# Side-Chain Swaps in a Minibinder for Csm2

The target is the bacterial CRISPR system Cms protein Csm2.

Target sequence: MNEVKERLEKLKKLSELKEEDFAIPKRGIAYKIAYDFSQGKRKITISQLRKIFSEILSTCEEAERDLVQARRKKVLIYPKIYYATGRGLIPLEFSKILETILDKVEDKEDFEKLKDFMMALVAYFTAFEKGEERYERF

Starting binder sequence: MFEEIKNEDEFIEEFEKVMKLAKELGFSFEERAEIAGELLDVAIKGGNVSKKSEELMKEIEKKAKEN

Predicted complex (target, then binder):
Amino acid sequence: MNEVKERLEKLKKLSELKEEDFAIPKRGIAYKIAYDFSQGKRKITISQLRKIFSEILSTCEEAERDLVQARRKKVLIYPKIYYATGRGLIPLEFSKILETILDKVEDKEDFEKLKDFMMALVAYFTAFEKGEERYERF
Amino acid sequence: MFEEIKNEDEFIEEFEKVMKLAKELGFSFEERAEIAGELLDVAIKGGNVSKKSEELMKEIEKKAKEN
Repeated sequence: MNEVKERLEKLKKLSELKEEDFAIPKRGIAYKIAYDFSQGKRKITISQLRKIFSEILSTCEEAERDLVQARRKKVLIYPKIYYATGRGLIPLEFSKILETILDKVEDKEDFEKLKDFMMALVAYFTAFEKGEERYERF
Repeated sequence: MFEEIKNEDEFIEEFEKVMKLAKELGFSFEERAEIAGELLDVAIKGGNVSKKSEELMKEIEKKAKEN
């Protein structure tokens, strides 16, 4: 996870993130995040993240119509992340990653990349959740 | 999950100022989360968000100088 955090922190804007950096299986940041948080003690299910993901995606859709309003809606996501973290609904380390990603979003291209990134995250979390169900070690 | 913020425009403006300062001065995620909660609480209760924001920023600057 430190490698992922460092790669994200080096970006000035999220739009600088290329498909090979986030979407590619195993090497991409979205894959690595979903894999790491699908294993062990800090396992997250899509169900636990649904509300926050839904709000992020809704904000990205707003950016297609009204960038100024989307930026304002993005500001309101931050306290929701902090609140969910404090209540133990999402892991601290995942919340830090979400914050870093959101910090890199300003312009329309950044919101477009954010939408793609979040959809990739959802896809990988879903795939790993289904993969775990097929390996009946429990 | 959240009660409605009484004046969203004022909260957004002040929240951005406070959180930007805390981040620039090296506050941790946990410290920023606590600060965010204090400002949010005032906003939800209909208190003076601008005044609370000013108080938080002074505390942030003071704490940063001690570290």

Every structure and effect below comes from computational prediction, and none has been confirmed by experiment.

## Mutant 1: E16A + K23R

The E16A + K23R mutant is predicted to bind less tightly than the incumbent, here the starting binder. In binder helix 1, alanine loses the contact E16 makes with target V75. R23 keeps the salt bridge to target D103 and adds one to E99, but binder M19 leaves target Y82. The lost packing may outweigh the added charge pairing.

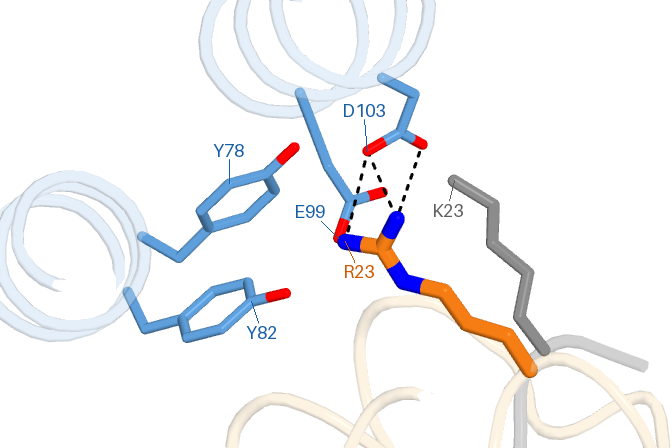
K23R near target E99 and D103, with the old side chain gray, the new one orange and target residues blue. Each close-up shows one of several predicted models, with close polar atoms joined by dashes; the text follows the consensus of the predictions, so the two can differ.

## Mutant 2: A36S

Introducing A36S raises the predicted affinity, and this mutant becomes the incumbent. In binder helix 2, alanine and serine both rest against target Y82. Serine adds a hydroxyl with little bulk, but no new interaction appears to explain the gain.

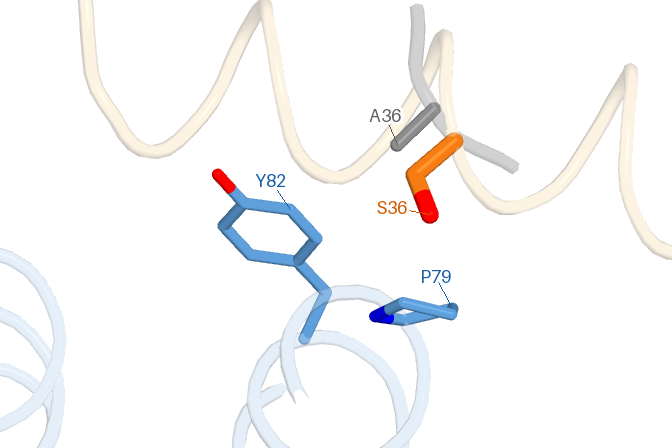
A36S beside target P79 and Y82.

## Mutant 3: F29Y

Given F29Y, the binder is expected to bind worse, so F29 stays. This helix 2 ring lies against target Y82, T85, L92, S95, K96 and E99. Tyrosine gains a hydrogen bond to S95 but loses T85, while binder E30 loses target L92. The hydroxyl seems to disturb a close fit.

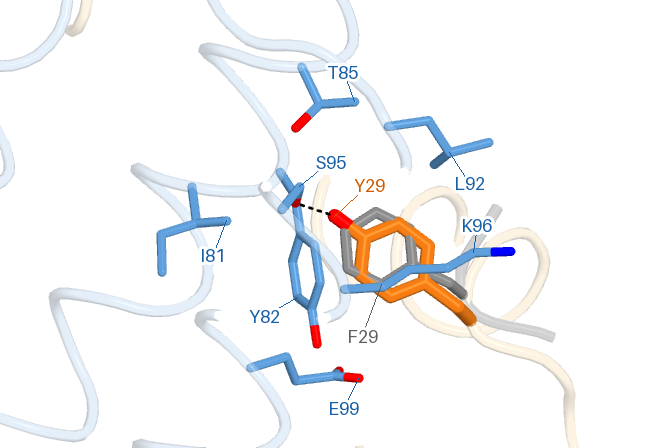
F29Y among target Y82, T85, L92 and S95.

## Mutant 4: F15R

In the model, F15R severely compromises binding and is dropped. F15, in binder helix 1, covers target V75, Y78 and P79. With arginine, the binder cannot be placed reliably, plausibly because a flexible, charged side chain suits this hydrophobic patch poorly.

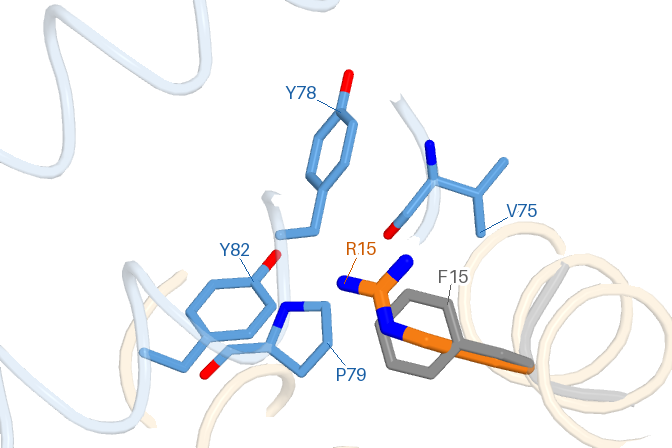
F15R laid onto the earlier pose, near target V75, Y78 and P79.

## Mutant 5: E8K + M19R

The E8K + M19R change helps predicted binding, and both swaps enter the incumbent. In helix 1, M19 only leans on target Y82. R19 lies along target Y78 and E99, hydrogen-bonds to Y82 and forms salt bridges with E99 and D103. Binder E8 grazes target L76, K8 has no lasting partner, and binder F11 loses target P79. Arginine's match to this aromatic and acidic surface is the likelier cause, though neither swap is tested alone.

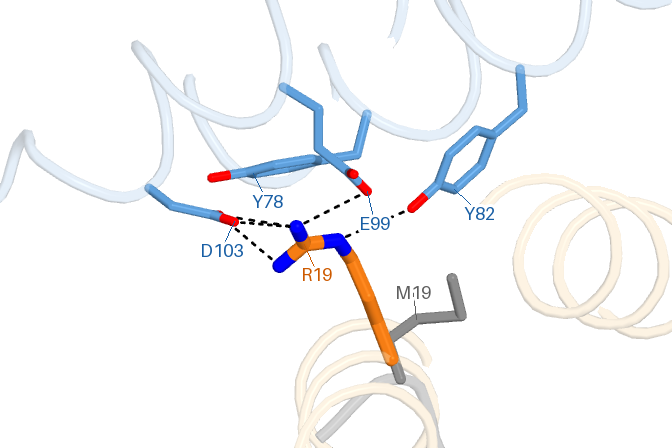
M19R with target Y78, Y82, E99 and D103.

## Mutant 6: M1Q + F2T + R32K + A33L

The M1Q + F2T + R32K + A33L mutant is predicted to bind more tightly than the incumbent and replaces it. In the binder's N-terminal loop, Q1 meets target Y83, whereas M1 has no stable contact at this stage. The smaller T2 keeps target P79 and K80 but gives up Y83.

In helix 2, K32 retains the salt bridge to target E99 and trades a hydrogen bond with Y82 for packing. The larger L33 reaches target T85 as well as Y82. Binder E30 gains a salt bridge to target K96, while R19 keeps its charge pairing with target E99 but no longer lies against it. No single swap can be credited.

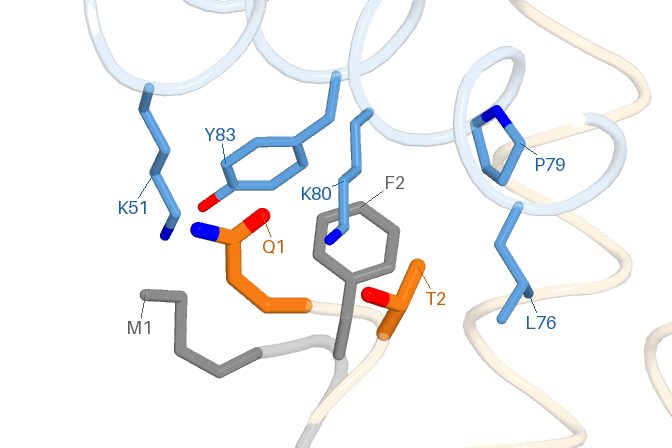
M1Q and F2T near target P79, K80 and Y83.

## Mutant 7: D9N + F15Y + R19E + L33K

Introducing D9N + F15Y + R19E + L33K sharply lowers the predicted affinity, and the incumbent stands. Neutral N9 loses the helix 1 salt bridge to target R72. Y15 keeps target Y78 and P79 but touches V75 in place of Y82. K33 loses target T85, and binder E30 loses target L92. E19 retains none of arginine's partners. Placing an acid near target E99 and D103 is a plausible, though unisolated, cause.

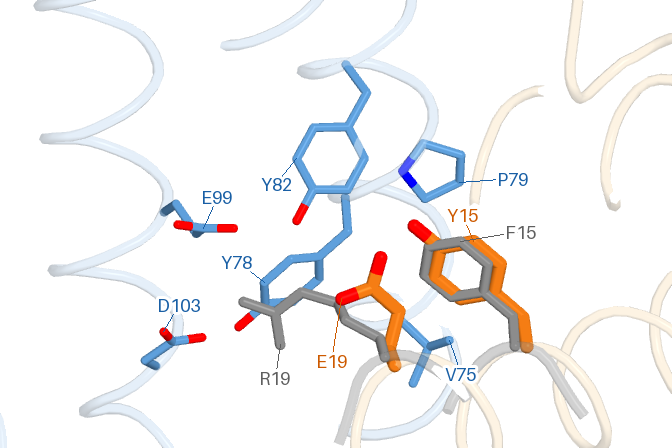
F15Y and R19E near target Y78, Y82, E99 and D103.

## Mutant 8: F15P + E16D

With F15P + E16D, the binder is expected to bind far worse, and neither swap is kept. No dependable complex emerges. Proline removes the ring that meets target Y78, P79 and Y82 and may distort helix 1, while aspartate shortens the side chain facing target V75.

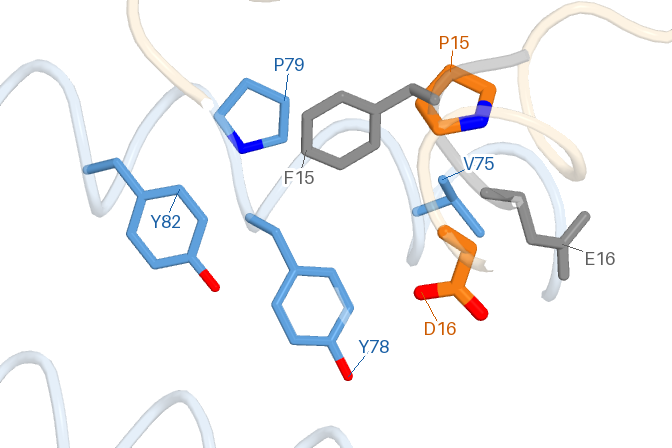
F15P and E16D near target V75, Y78, P79 and Y82.

## Mutant 9: K23R + F29H

By prediction, K23R + F29H greatly weakens binding and is discarded. Binder K23 touches target D103, but R23 finds no stable partner. The smaller, more polar H29 only brushes target K96 and E99, abandoning the rest of the F29 site, including I81, Y82 and L92. That lost hydrophobic contact probably matters, although K23R may contribute.

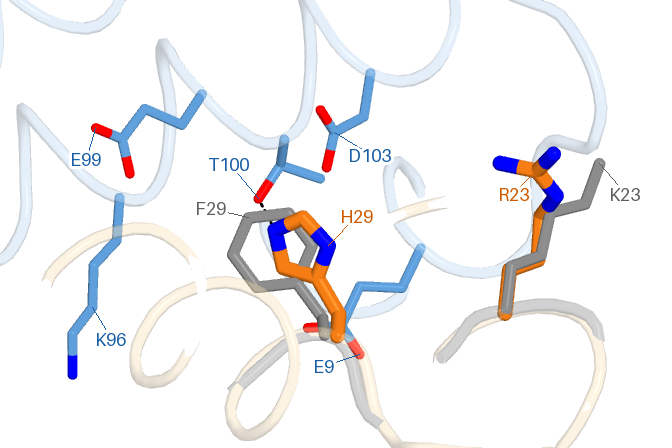
F29H and K23R near target K96, E99 and D103, with the old binder laid onto the new pose.

## Mutant 10: I12L + R19Y

The I12L + R19Y change badly hurts predicted binding, so the incumbent remains. In helix 1, I12 spans target R72, V75 and L76, whereas its differently branched isomer reaches only V75. Y19 touches target Y78 and Y82 and hydrogen-bonds to D103, but a neutral ring cannot replace arginine's salt bridges. Binder T2 gains target L76, and binder E30 loses target L92.

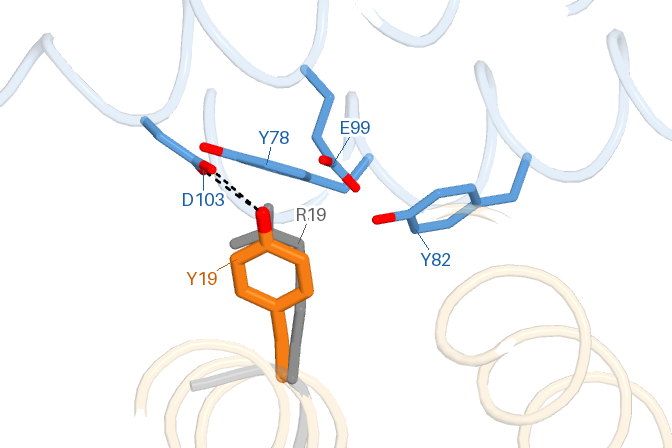
R19Y with target Y78, Y82, E99 and D103.

## Mutant 11: R19T

Taken alone, R19T is predicted to bind less tightly than the incumbent and is not retained. Short, uncharged threonine loses target Y78, Y82, E99 and D103, and a new salt bridge from binder E3 to target K80 does not compensate. This single swap shows that R19 contributes, probably through reach and charge.

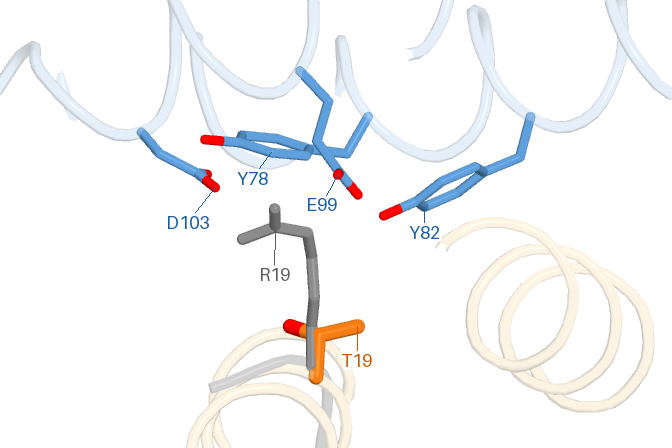
R19T near target Y78, Y82, E99 and D103.

## Mutant 12: D9I + E30I

Introducing D9I + E30I greatly lowers the computed affinity, and both acids stay. I9 loses the salt bridge to target R72. I30 still touches target L92 but cannot pair with K96. The binder's Q1 and T2 also release target Y83, P79 and K80, so the damage extends beyond the swapped positions.

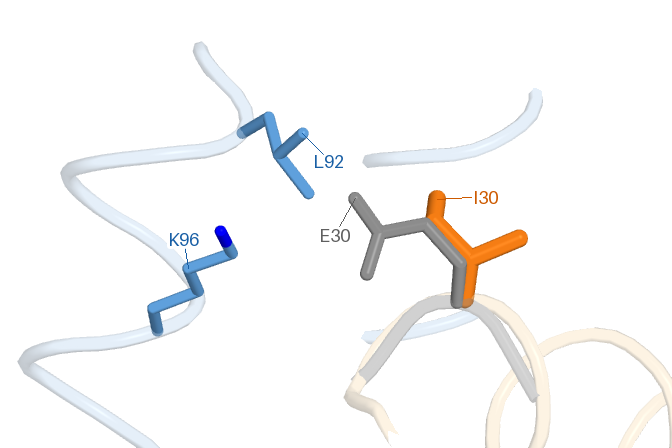
E30I beside target L92 and K96.

## Mutant 13: I12L + F15M

Given I12L + F15M, the binder is expected to bind much worse, leaving the incumbent in place. The model settles on no trustworthy arrangement. Both swaps preserve hydrophobicity, which suggests that the target surface from R72 to Y82 also selects for shape, whether isoleucine's branching, phenylalanine's flat ring or both.

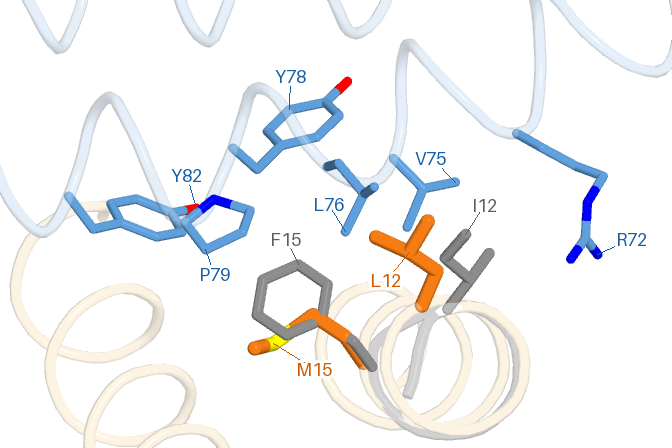
I12L and F15M laid onto the earlier pose, near target V75, L76, Y78 and P79.

## Mutant 14: Q1E + F29V

In the model, Q1E + F29V strongly compromises binding and is set aside. E1 trades target Y83 for a salt bridge to K51, and binder T2 gains target L76. V29 keeps target Y82, L92 and K96 but loses I81, T85, S95 and E99. Binder R19 also loses its hydrogen bond to target Y82 and its salt bridge to E99. Valine seems too small for the site.

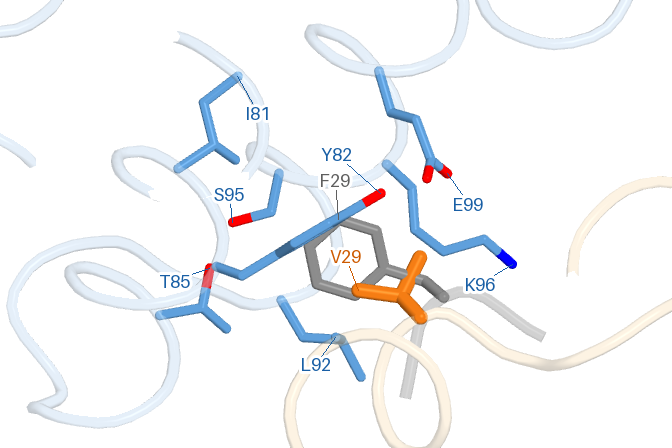
F29V among target I81, Y82, T85 and L92.

## Mutant 15: E30Q + L33A

The E30Q + L33A change is about neutral for predicted binding, and the incumbent is kept. Q30 holds target L92 without the K96 salt bridge, and A33 holds target Y82 without T85. Both lost contacts appear dispensable, so the K96 pairing is unlikely to explain mutant 12 by itself.

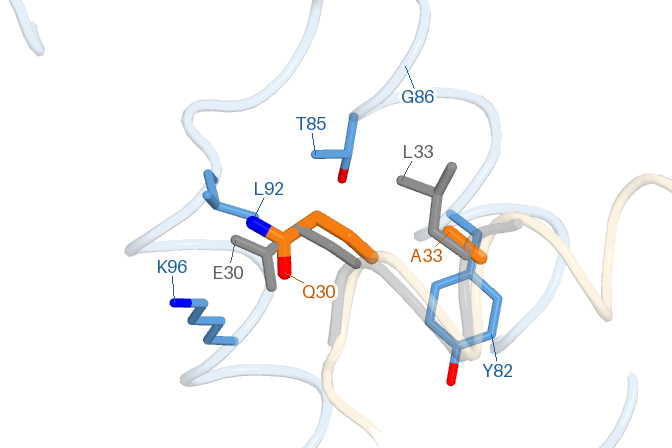
E30Q and L33A near target Y82, T85, L92 and K96.

## Mutant 16: F11Y

Taken alone, F11Y is predicted to bind about as tightly as the incumbent, which keeps F11. Either ring in helix 1 covers target L76 and P79. Unlike binder position 29, this site apparently accommodates a hydroxyl.

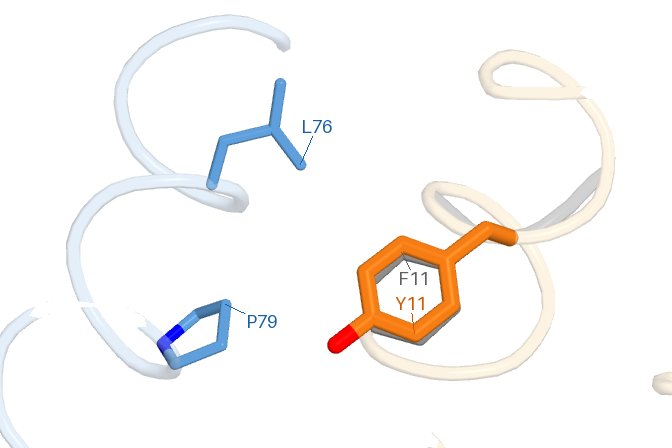
F11Y against target L76 and P79.

## Mutant 17: F15P + E16Q

Introducing F15P + E16Q sharply lowers the predicted affinity, and both swaps are dropped. Again the binder has no reliable placement. Glutamine preserves the length of the side chain facing target V75, so suspicion falls on the proline shared with mutant 8 and the lost ring over target Y78, P79 and Y82.

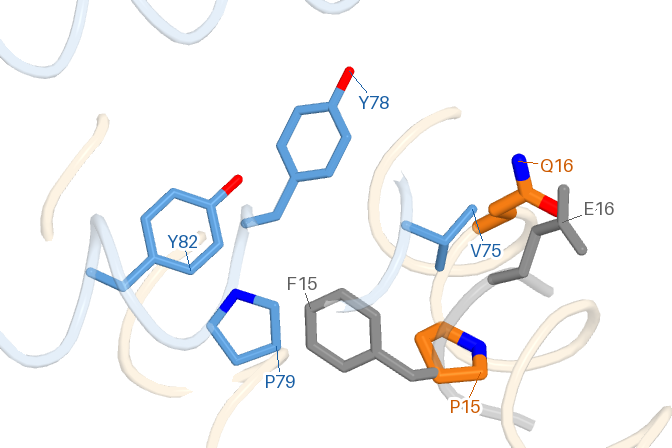
F15P and E16Q near target V75, Y78, P79 and Y82.

## Mutant 18: F11Y + I12S + R19K + L33I

With F11Y + I12S + R19K + L33I, the binder is expected to bind far worse, and the incumbent survives. No credible complex is modelled. F11Y is tolerated alone, which points to the other swaps. Serine removes hydrophobic bulk facing target V75 and L76, lysine lacks the guanidinium group that engages target Y82, E99 and D103, and isoleucine reshapes the side chain facing target T85.

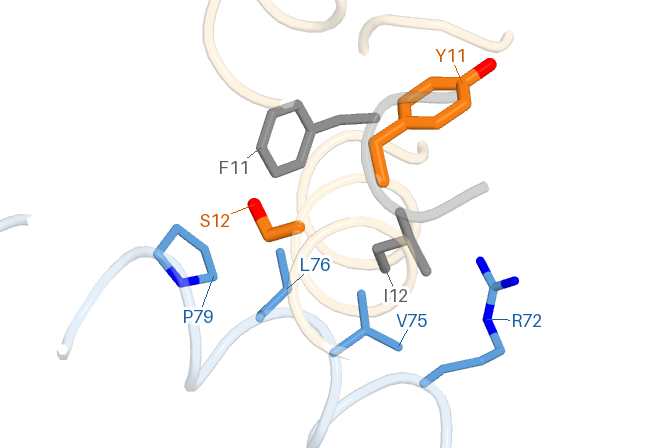
F11Y and I12S laid onto the earlier pose, near target R72, V75, L76 and P79.

## The final design

The best design is mutant 6, carrying M1Q + F2T + E8K + M19R + R32K + A33L + A36S. Its interface is modelled with confidence, and it is predicted to bind far better than the starting binder.

Final sequence: QTEEIKNKDEFIEEFEKVRKLAKELGFSFEEKLEISGELLDVAIKGGNVSKKSEELMKEIEKKAKEN

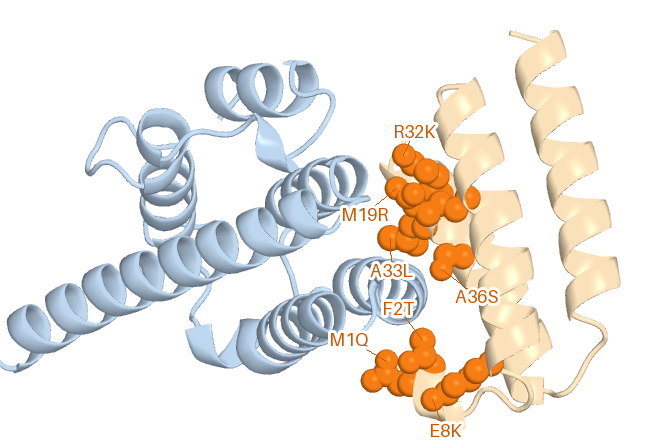
The final complex, with the target pale blue, the binder pale orange and side chains that differ from the start as orange spheres.

## What Csm2 wants from a binder

The predictions favor phenylalanines at binder positions 15 and 29, the first over target Y78, P79 and Y82, the second among target I81, Y82, T85 and L92. They also favor arginine at 19, linking target Y78 and Y82 to acidic E99 and D103. Isoleucine at 12, against target V75 and L76, and aspartate at 9, opposite target R72, look worth keeping, although neither is varied alone.

Serine is preferred to alanine at binder position 36. Position 11 accepts phenylalanine or tyrosine, and positions 30 and 33 tolerate glutamine and alanine together.

The predictions argue against proline or charge at binder position 15, smaller or more polar side chains at 29, and short, neutral or acidic ones at 19. An added hydrogen bond or salt bridge is not, by itself, a sign of better predicted binding when existing packing is lost.